Mutations at the interface between an antibody Fv and a cupredoxin-like domain

A site built mostly from loops, where methionine and phenylalanine side chains lie among charged residues and exposed backbone, asks a binder to cover nonpolar surface while satisfying the polar groups beside it. Here that site belongs to an EfeO-type cupredoxin-like domain-containing protein from Myxococcota. All structures and effects described are computed predictions, plausible but untested by experiment.

Target: MIRSSAARSLAVCFAASLTLAAACKKDGKVEAQPTPVTAGTIGADGIRRVAVEAGKQGYQPERIGGKPGEKLVLVFTRTADSTCISQLKTPDGKLVDLPRGTPVEVAVTVPASGEVGFACGMDMFHGAVVAEKTT

Starting Fv: VH: EVQLVQSGAEVKKPGSSVKVSCKASGGTFSNYAYSWVRQAPGQGLEWMGAILVLRGTTNYAQKFQGRVTITADESTSTAYMELSSLRSEDTAVYYCARYDPNNLFFEYWGQGTLVTVSS VL: NFMLTQPHSVSESPGKTVTISCTRSSGKIPKRYLQWYQQRPGSAPTTVIYEGNKRPSGVPDRFSGSIDSSSNSASLTISGLKTEDEADYYCQSPDFSQSLFVFGGGTKLTVL

Binder residues carry H: or L: for the heavy or light chain, and target residues have no prefix. Numbering is sequential along each chain. Each round is compared with the baseline, the best design up to that point.

In round 1, making H:Val53→Gln + L:Phe101→Trp lowers predicted binding. H:Val53 has no steady target contact, whereas L:Phe101 rests against Met122. The larger indole may fit poorly there, but the variant cannot be placed reliably on the target, and the starting design stays.

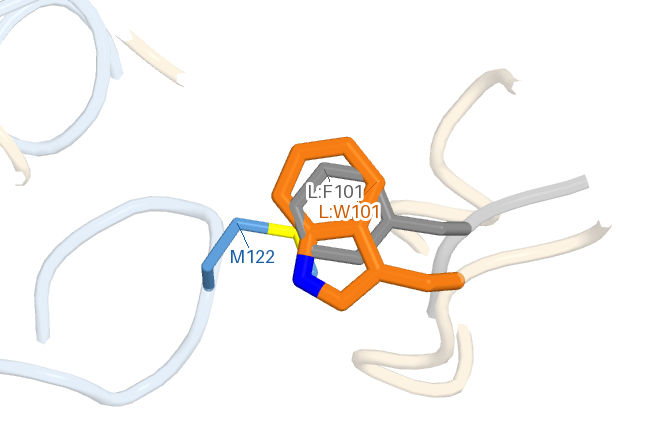
L:Phe101→Trp beside Met122, with the old side chain in gray, the new one in orange and the target in blue. Dashes in these pictures mark polar contacts in a single prediction; some don't hold up in repeat predictions, and the text doesn't count them.

In round 2, under H:Leu54→Ile + H:Gly56→Asp, predicted binding is better. H:54 only grazes Gln57 before and after, and H:56 has no steady partner, so direct contacts do not explain the gain. The Fv shifts on the target, perhaps because replacing a flexible glycine or adding a β-branched residue reshapes CDR-H2. Both mutations enter the baseline.

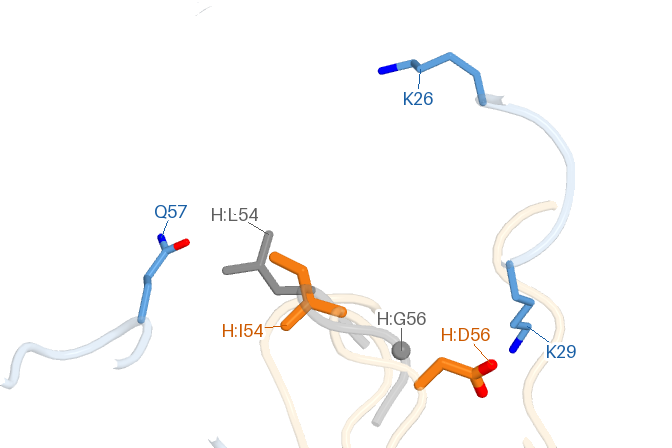
H:Leu54→Ile + H:Gly56→Asp with Lys26, Lys29 and Gln57.

For H:Asn102→Asp + L:Ser97→Glu in round 3, the prediction is that binding deteriorates. H:Asn102 lies against Lys56 and Ser82 and hydrogen-bonds to Ser82. Aspartate keeps the backbone bonds to Thr83 but exchanges the Ser82 bond for a salt bridge with Lys56, while L:Glu97 loses a faint contact with Leu95. The new ion pair may not repay the cost of desolvating added charge.

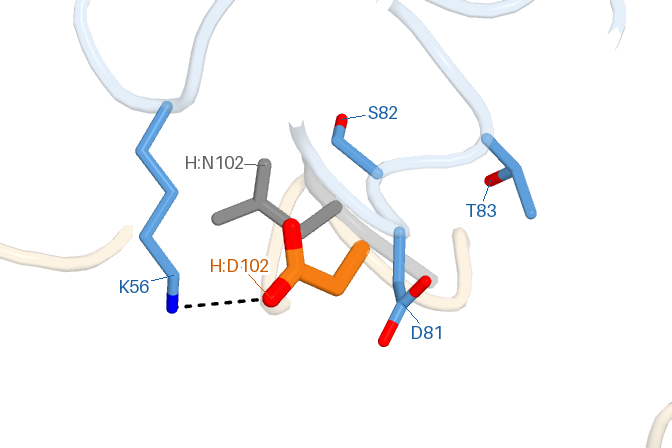
H:Asn102→Asp with Lys56, Asp81, Ser82 and Thr83.

Round 4 brings H:Asp56→Thr + H:Asn102→Tyr. The pair is predicted to hurt binding severely, and no reliable complex emerges. Of the two replaced residues, only H:Asn102 holds the target, so a bulky ring disrupting its polar contacts at Ser82 and Thr83 is a plausible but unisolated cause.

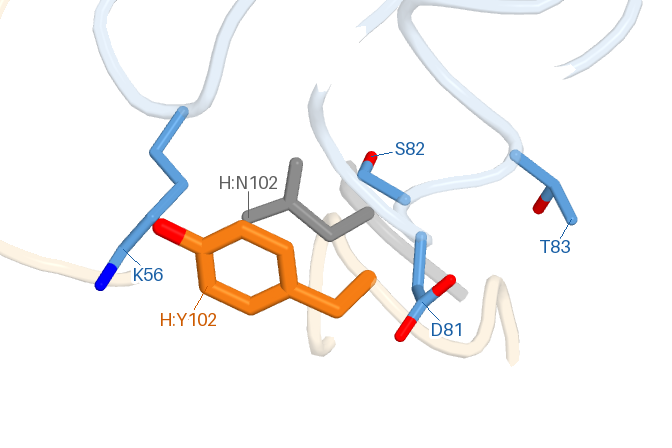
H:Asn102→Tyr with Lys56, Asp81, Ser82 and Thr83.

In round 5, H:Asp56→Gly + L:Leu34→Val is predicted to reduce affinity relative to the baseline. The restored glycine brushes Cys24, L:34 stays without a steady contact, and the Fv moves. The contacts offer little explanation, although this result and round 2 are both consistent with an indirect benefit from H:Asp56.

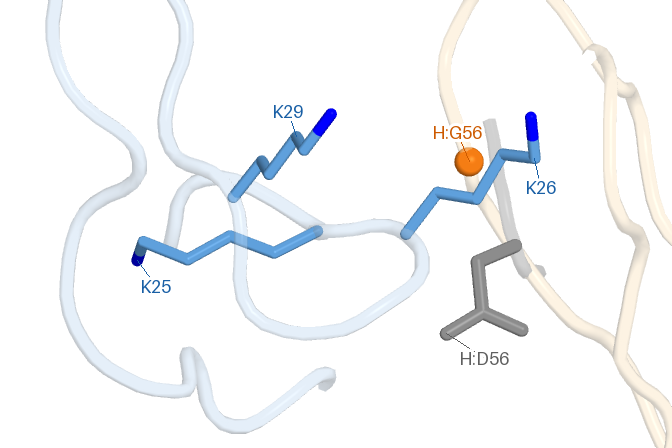
H:Asp56→Gly with Lys25, Lys26 and Lys29.

Where H:Arg55→Lys + H:Asn102→Asp is made, in round 6, modelled affinity is roughly preserved. Lysine keeps the arginine's contact with Phe125 but loses its salt bridge with Glu62 and its hydrogen bond to the Gln57 backbone. H:Asp102 again trades the Ser82 bond for a salt bridge with Lys56. Gains and losses may offset each other, and neither mutation is adopted from this round.

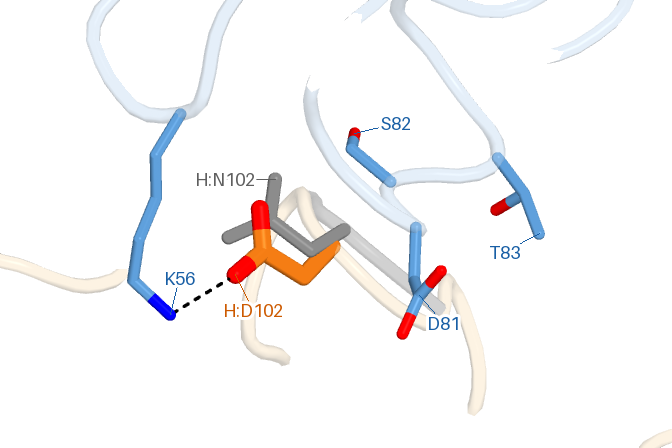
H:Asn102→Asp beside Lys56, Asp81, Ser82 and Thr83.

If H:Asn103→Ser + L:Ser99→Leu is made, as in round 7, predicted binding falls sharply. H:Asn103 only skims Thr83, but L:Ser99 hydrogen-bonds to Lys89 and the Gly121 backbone while touching Met122. Leucine is larger and has no hydroxyl, which may be why the model finds no dependable placement for this variant.

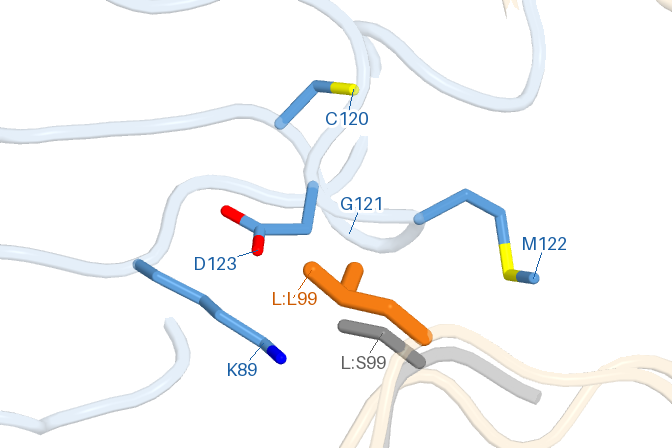
L:Ser99→Leu, overlaid on the baseline's pose, with Lys89, Gly121 and Met122.

Under H:Arg55→Lys + H:Tyr99→Phe in round 8, computed binding is better. The Fv shifts, and this time H:Lys55 reaches Glu62 as well as Phe125, though the Gln57 bond is absent from this model. Lysine suits such a spot because its methylenes can lie on a ring while its amine meets a carboxylate. H:Phe99 sheds a hydroxyl and a marginal contact with Met124. Neither mutation can be credited alone, and both join the baseline.

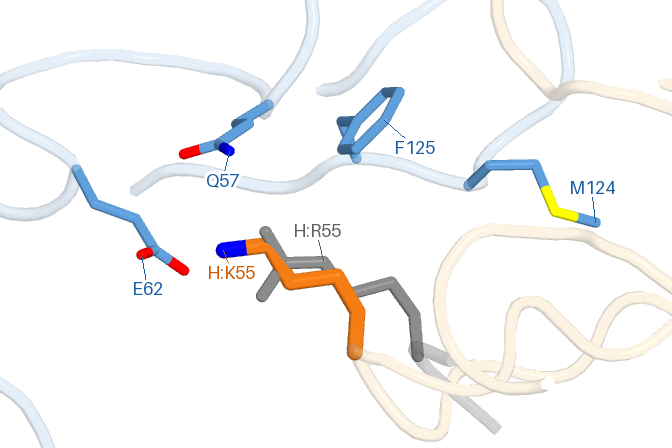
H:Arg55→Lys with Gln57, Glu62, Met124 and Phe125.

The result for H:Asn59→Tyr + H:Pro101→Tyr in round 9 is that predicted binding deteriorates greatly. In the baseline, H:Asn59 hydrogen-bonds to the Met122 backbone and H:Pro101 sits against Phe125. Two large rings probably cannot be accommodated in place of these compact residues, but the variant's position is too uncertain to show new contacts.

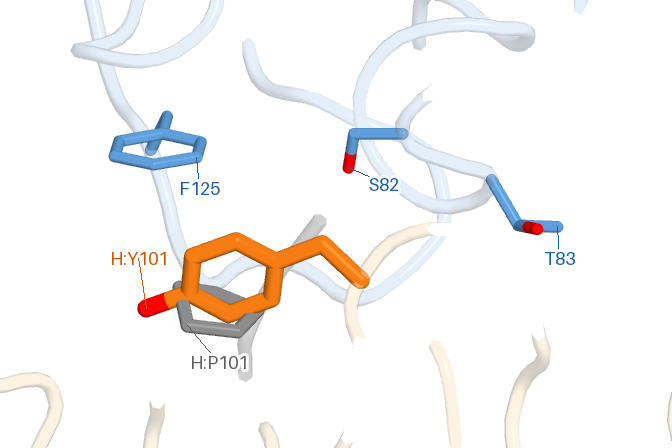
H:Pro101→Tyr with Ser82, Thr83 and Phe125.

Round 10 brings L:Tyr33→Pro + L:Ser97→His. The pair is predicted to help binding. L:Pro33 keeps the contact with Thr83 but gives up the tyrosine's hydrogen bond to Ser86. Where L:Ser97 hardly reached Lys89 and Leu95, L:His97 lies against Leu95 and bonds to Lys89 through its own backbone. This firmer hold may outweigh the lost bond, although the proline could also contribute. Both are carried forward.

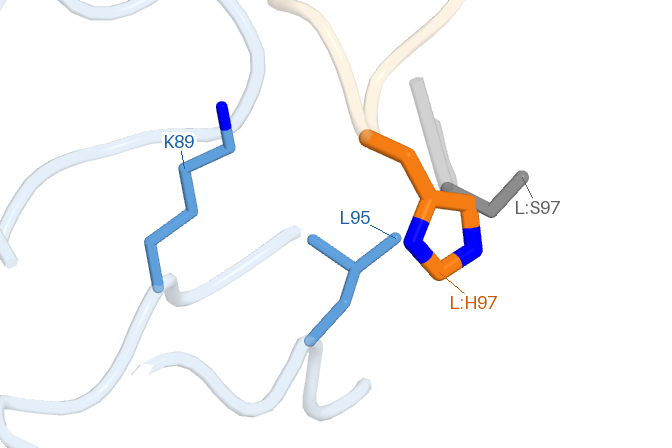
L:Ser97→His with Lys89 and Leu95.

In round 11, H:Leu52→Ile + H:Leu104→Gln is predicted to reduce affinity greatly. The two leucines cover much of the nonpolar surface: H:Leu52 meets Met124 and Phe125, and H:Leu104 meets Thr83, Cys84 and Met122. Moving a branch point in one and placing a polar amide in the other probably spoils that fit. No trustworthy complex is obtained.

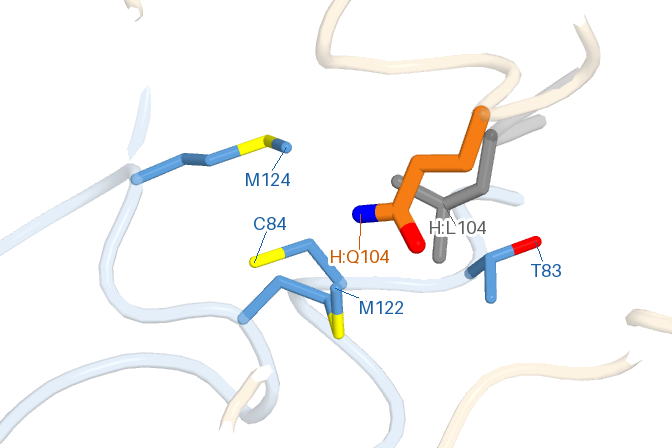
H:Leu104→Gln with Thr83, Cys84, Met122 and Met124.

Where H:Asn59→Phe + L:Leu100→Lys is made, in round 12, expected affinity drops steeply. H:Phe59 touches Met124 but cannot supply the hydrogen bond to the Met122 backbone, and L:100 remains at the fringe of Met122. H:Thr57 loses its bond to the Met124 backbone and its contact with His126, and H:Lys55 loses the Gln57 backbone bond it makes in the current baseline. A new bond from L:Ser99 to Asp123 does not compensate. With round 9, this suggests that H:59 needs a small hydrogen-bonding group more than an aromatic surface.

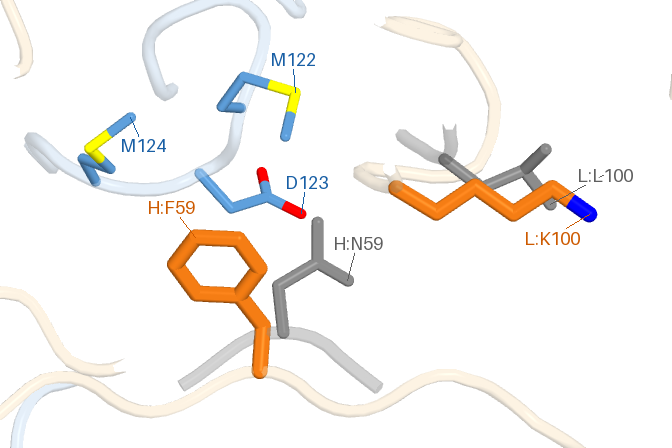
H:Asn59→Phe + L:Leu100→Lys with Met122, Asp123 and Met124.

For H:Leu52→Val + H:Asn103→Glu in round 13, the prediction is that binding deteriorates. The shorter valine retains Met124 but no longer reaches Phe125, while H:103 still only skims Thr83. The Fv shifts, bringing H:Leu104 onto Met124 and L:Ser99 onto Asp123 but breaking the bond between L:His97 and Lys89. Leucine's reach at H:52 thus appears useful.

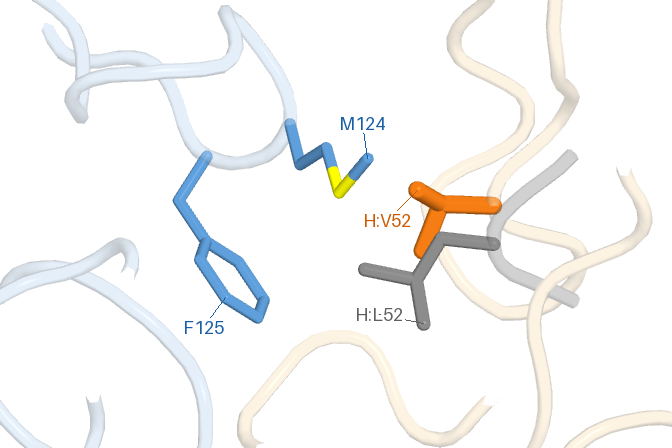
H:Leu52→Val with Met124 and Phe125.

Round 14 brings H:Thr58→Leu + H:Pro101→Glu. The pair is predicted to hurt binding. H:58 stays in marginal contact with Asp123. H:Glu101 keeps Phe125 and adds backbone hydrogen bonds to Ser82 and Cys84, and L:Arg32 gains a bond to Thr83, but H:Asn102 parts from Lys56. The extra bonds may be worth less than proline's rigidity, or a carboxylate may be costly beside Phe125.

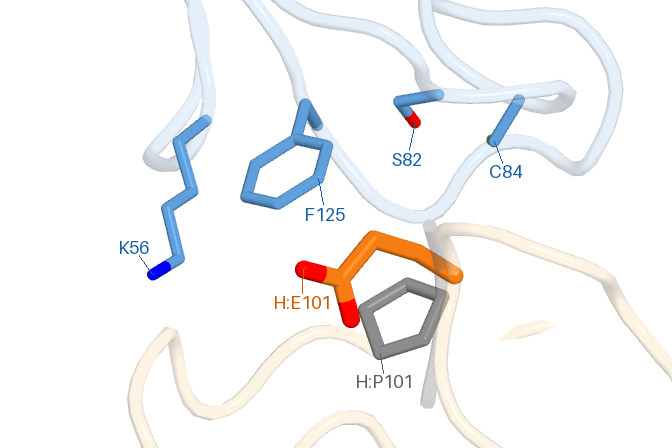
H:Pro101→Glu with Lys56, Ser82, Cys84 and Phe125.

Making H:Pro101→Ser + H:Asn102→Arg in round 15 sends predicted binding far down. H:Ser101 also forms backbone bonds to Ser82 and Cys84, but it loses Phe125. H:Arg102 keeps backbone bonding to Thr83 while losing the Ser82 hydrogen bond and the contact with Lys56, whose like charge may repel it. H:Thr57 also leaves His126. Again, added backbone bonds do not seem to replace well-fitted side chains.

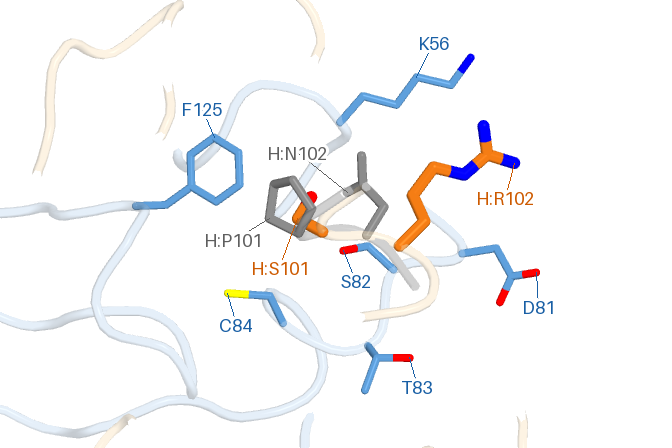
H:Pro101→Ser + H:Asn102→Arg with Lys56, Ser82, Thr83, Cys84 and Phe125.

Under H:Lys55→Phe + L:Phe101→Val in round 16, modelled binding is much worse. Phenylalanine cannot reproduce the lysine side chain's polar contacts with Glu62 and Gln57, and valine offers Met122 less surface than the ring it replaces. Either loss could be responsible, and the variant has no well-defined position on the target from which to judge.

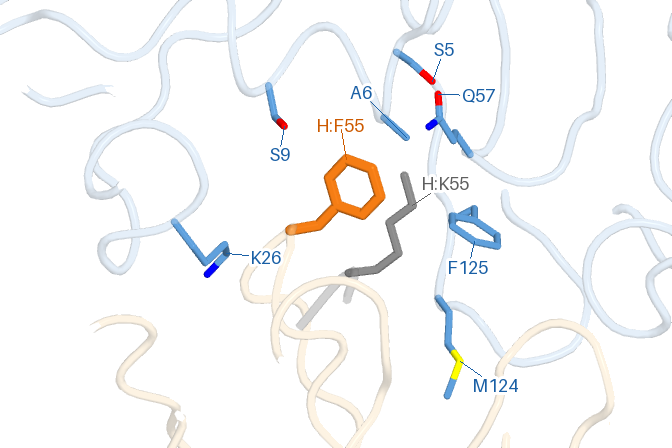
H:Lys55→Phe with Gln57, Met124 and Phe125 among the surrounding target residues.

The best design is the one from round 10, which is predicted to bind far better than the starting Fv. It carries H:Leu54→Ile + H:Arg55→Lys + H:Gly56→Asp + H:Tyr99→Phe + L:Tyr33→Pro + L:Ser97→His.

Final Fv: VH: EVQLVQSGAEVKKPGSSVKVSCKASGGTFSNYAYSWVRQAPGQGLEWMGAILVIKDTTNYAQKFQGRVTITADESTSTAYMELSSLRSEDTAVYYCARFDPNNLFFEYWGQGTLVTVSS VL: NFMLTQPHSVSESPGKTVTISCTRSSGKIPKRPLQWYQQRPGSAPTTVIYEGNKRPSGVPDRFSGSIDSSSNSASLTISGLKTEDEADYYCQSPDFHQSLFVFGGGTKLTVL

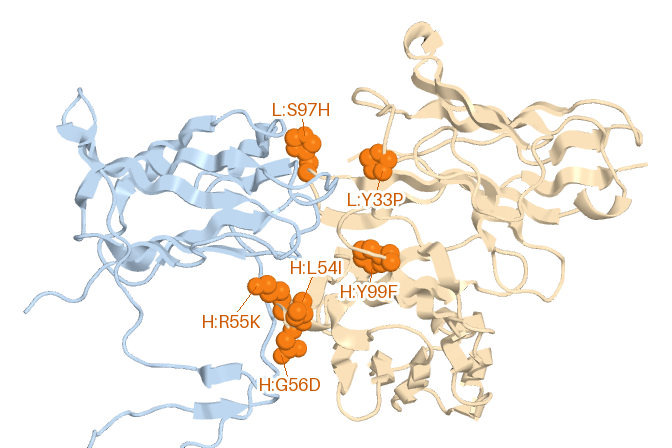
The final complex, with the target in pale blue, the binder in pale orange and the side chains that differ from the start as orange spheres.

Because the mutations come in pairs, preferences at single positions remain inferences. The predictions favor closely fitted nonpolar side chains over Met122, Met124 and Phe125: leucine at H:52 and H:104, proline at H:101 and phenylalanine at L:101. L:Phe96, which is never varied, extends this cover from Met122 to Gln87 and Leu95, with L:His97 alongside at Leu95 and Lys89, and L:Pro33 against Thr83.

Around that patch, the predictions favor small, neutral hydrogen-bonding residues: H:Thr57 and H:Asn59 for the backbone of Met124 and Met122, L:Ser99 for Lys89 and Gly121, and H:Asn102 for Ser82. At H:55 they favor a long, positively charged side chain that can meet both Phe125 and Glu62. They disfavor bulky replacements at the small polar positions, shorter or more polar residues over the nonpolar patch, and resizing L:Phe101 in either direction. A new salt bridge or backbone bond is not, by itself, enough to raise predicted affinity for this target.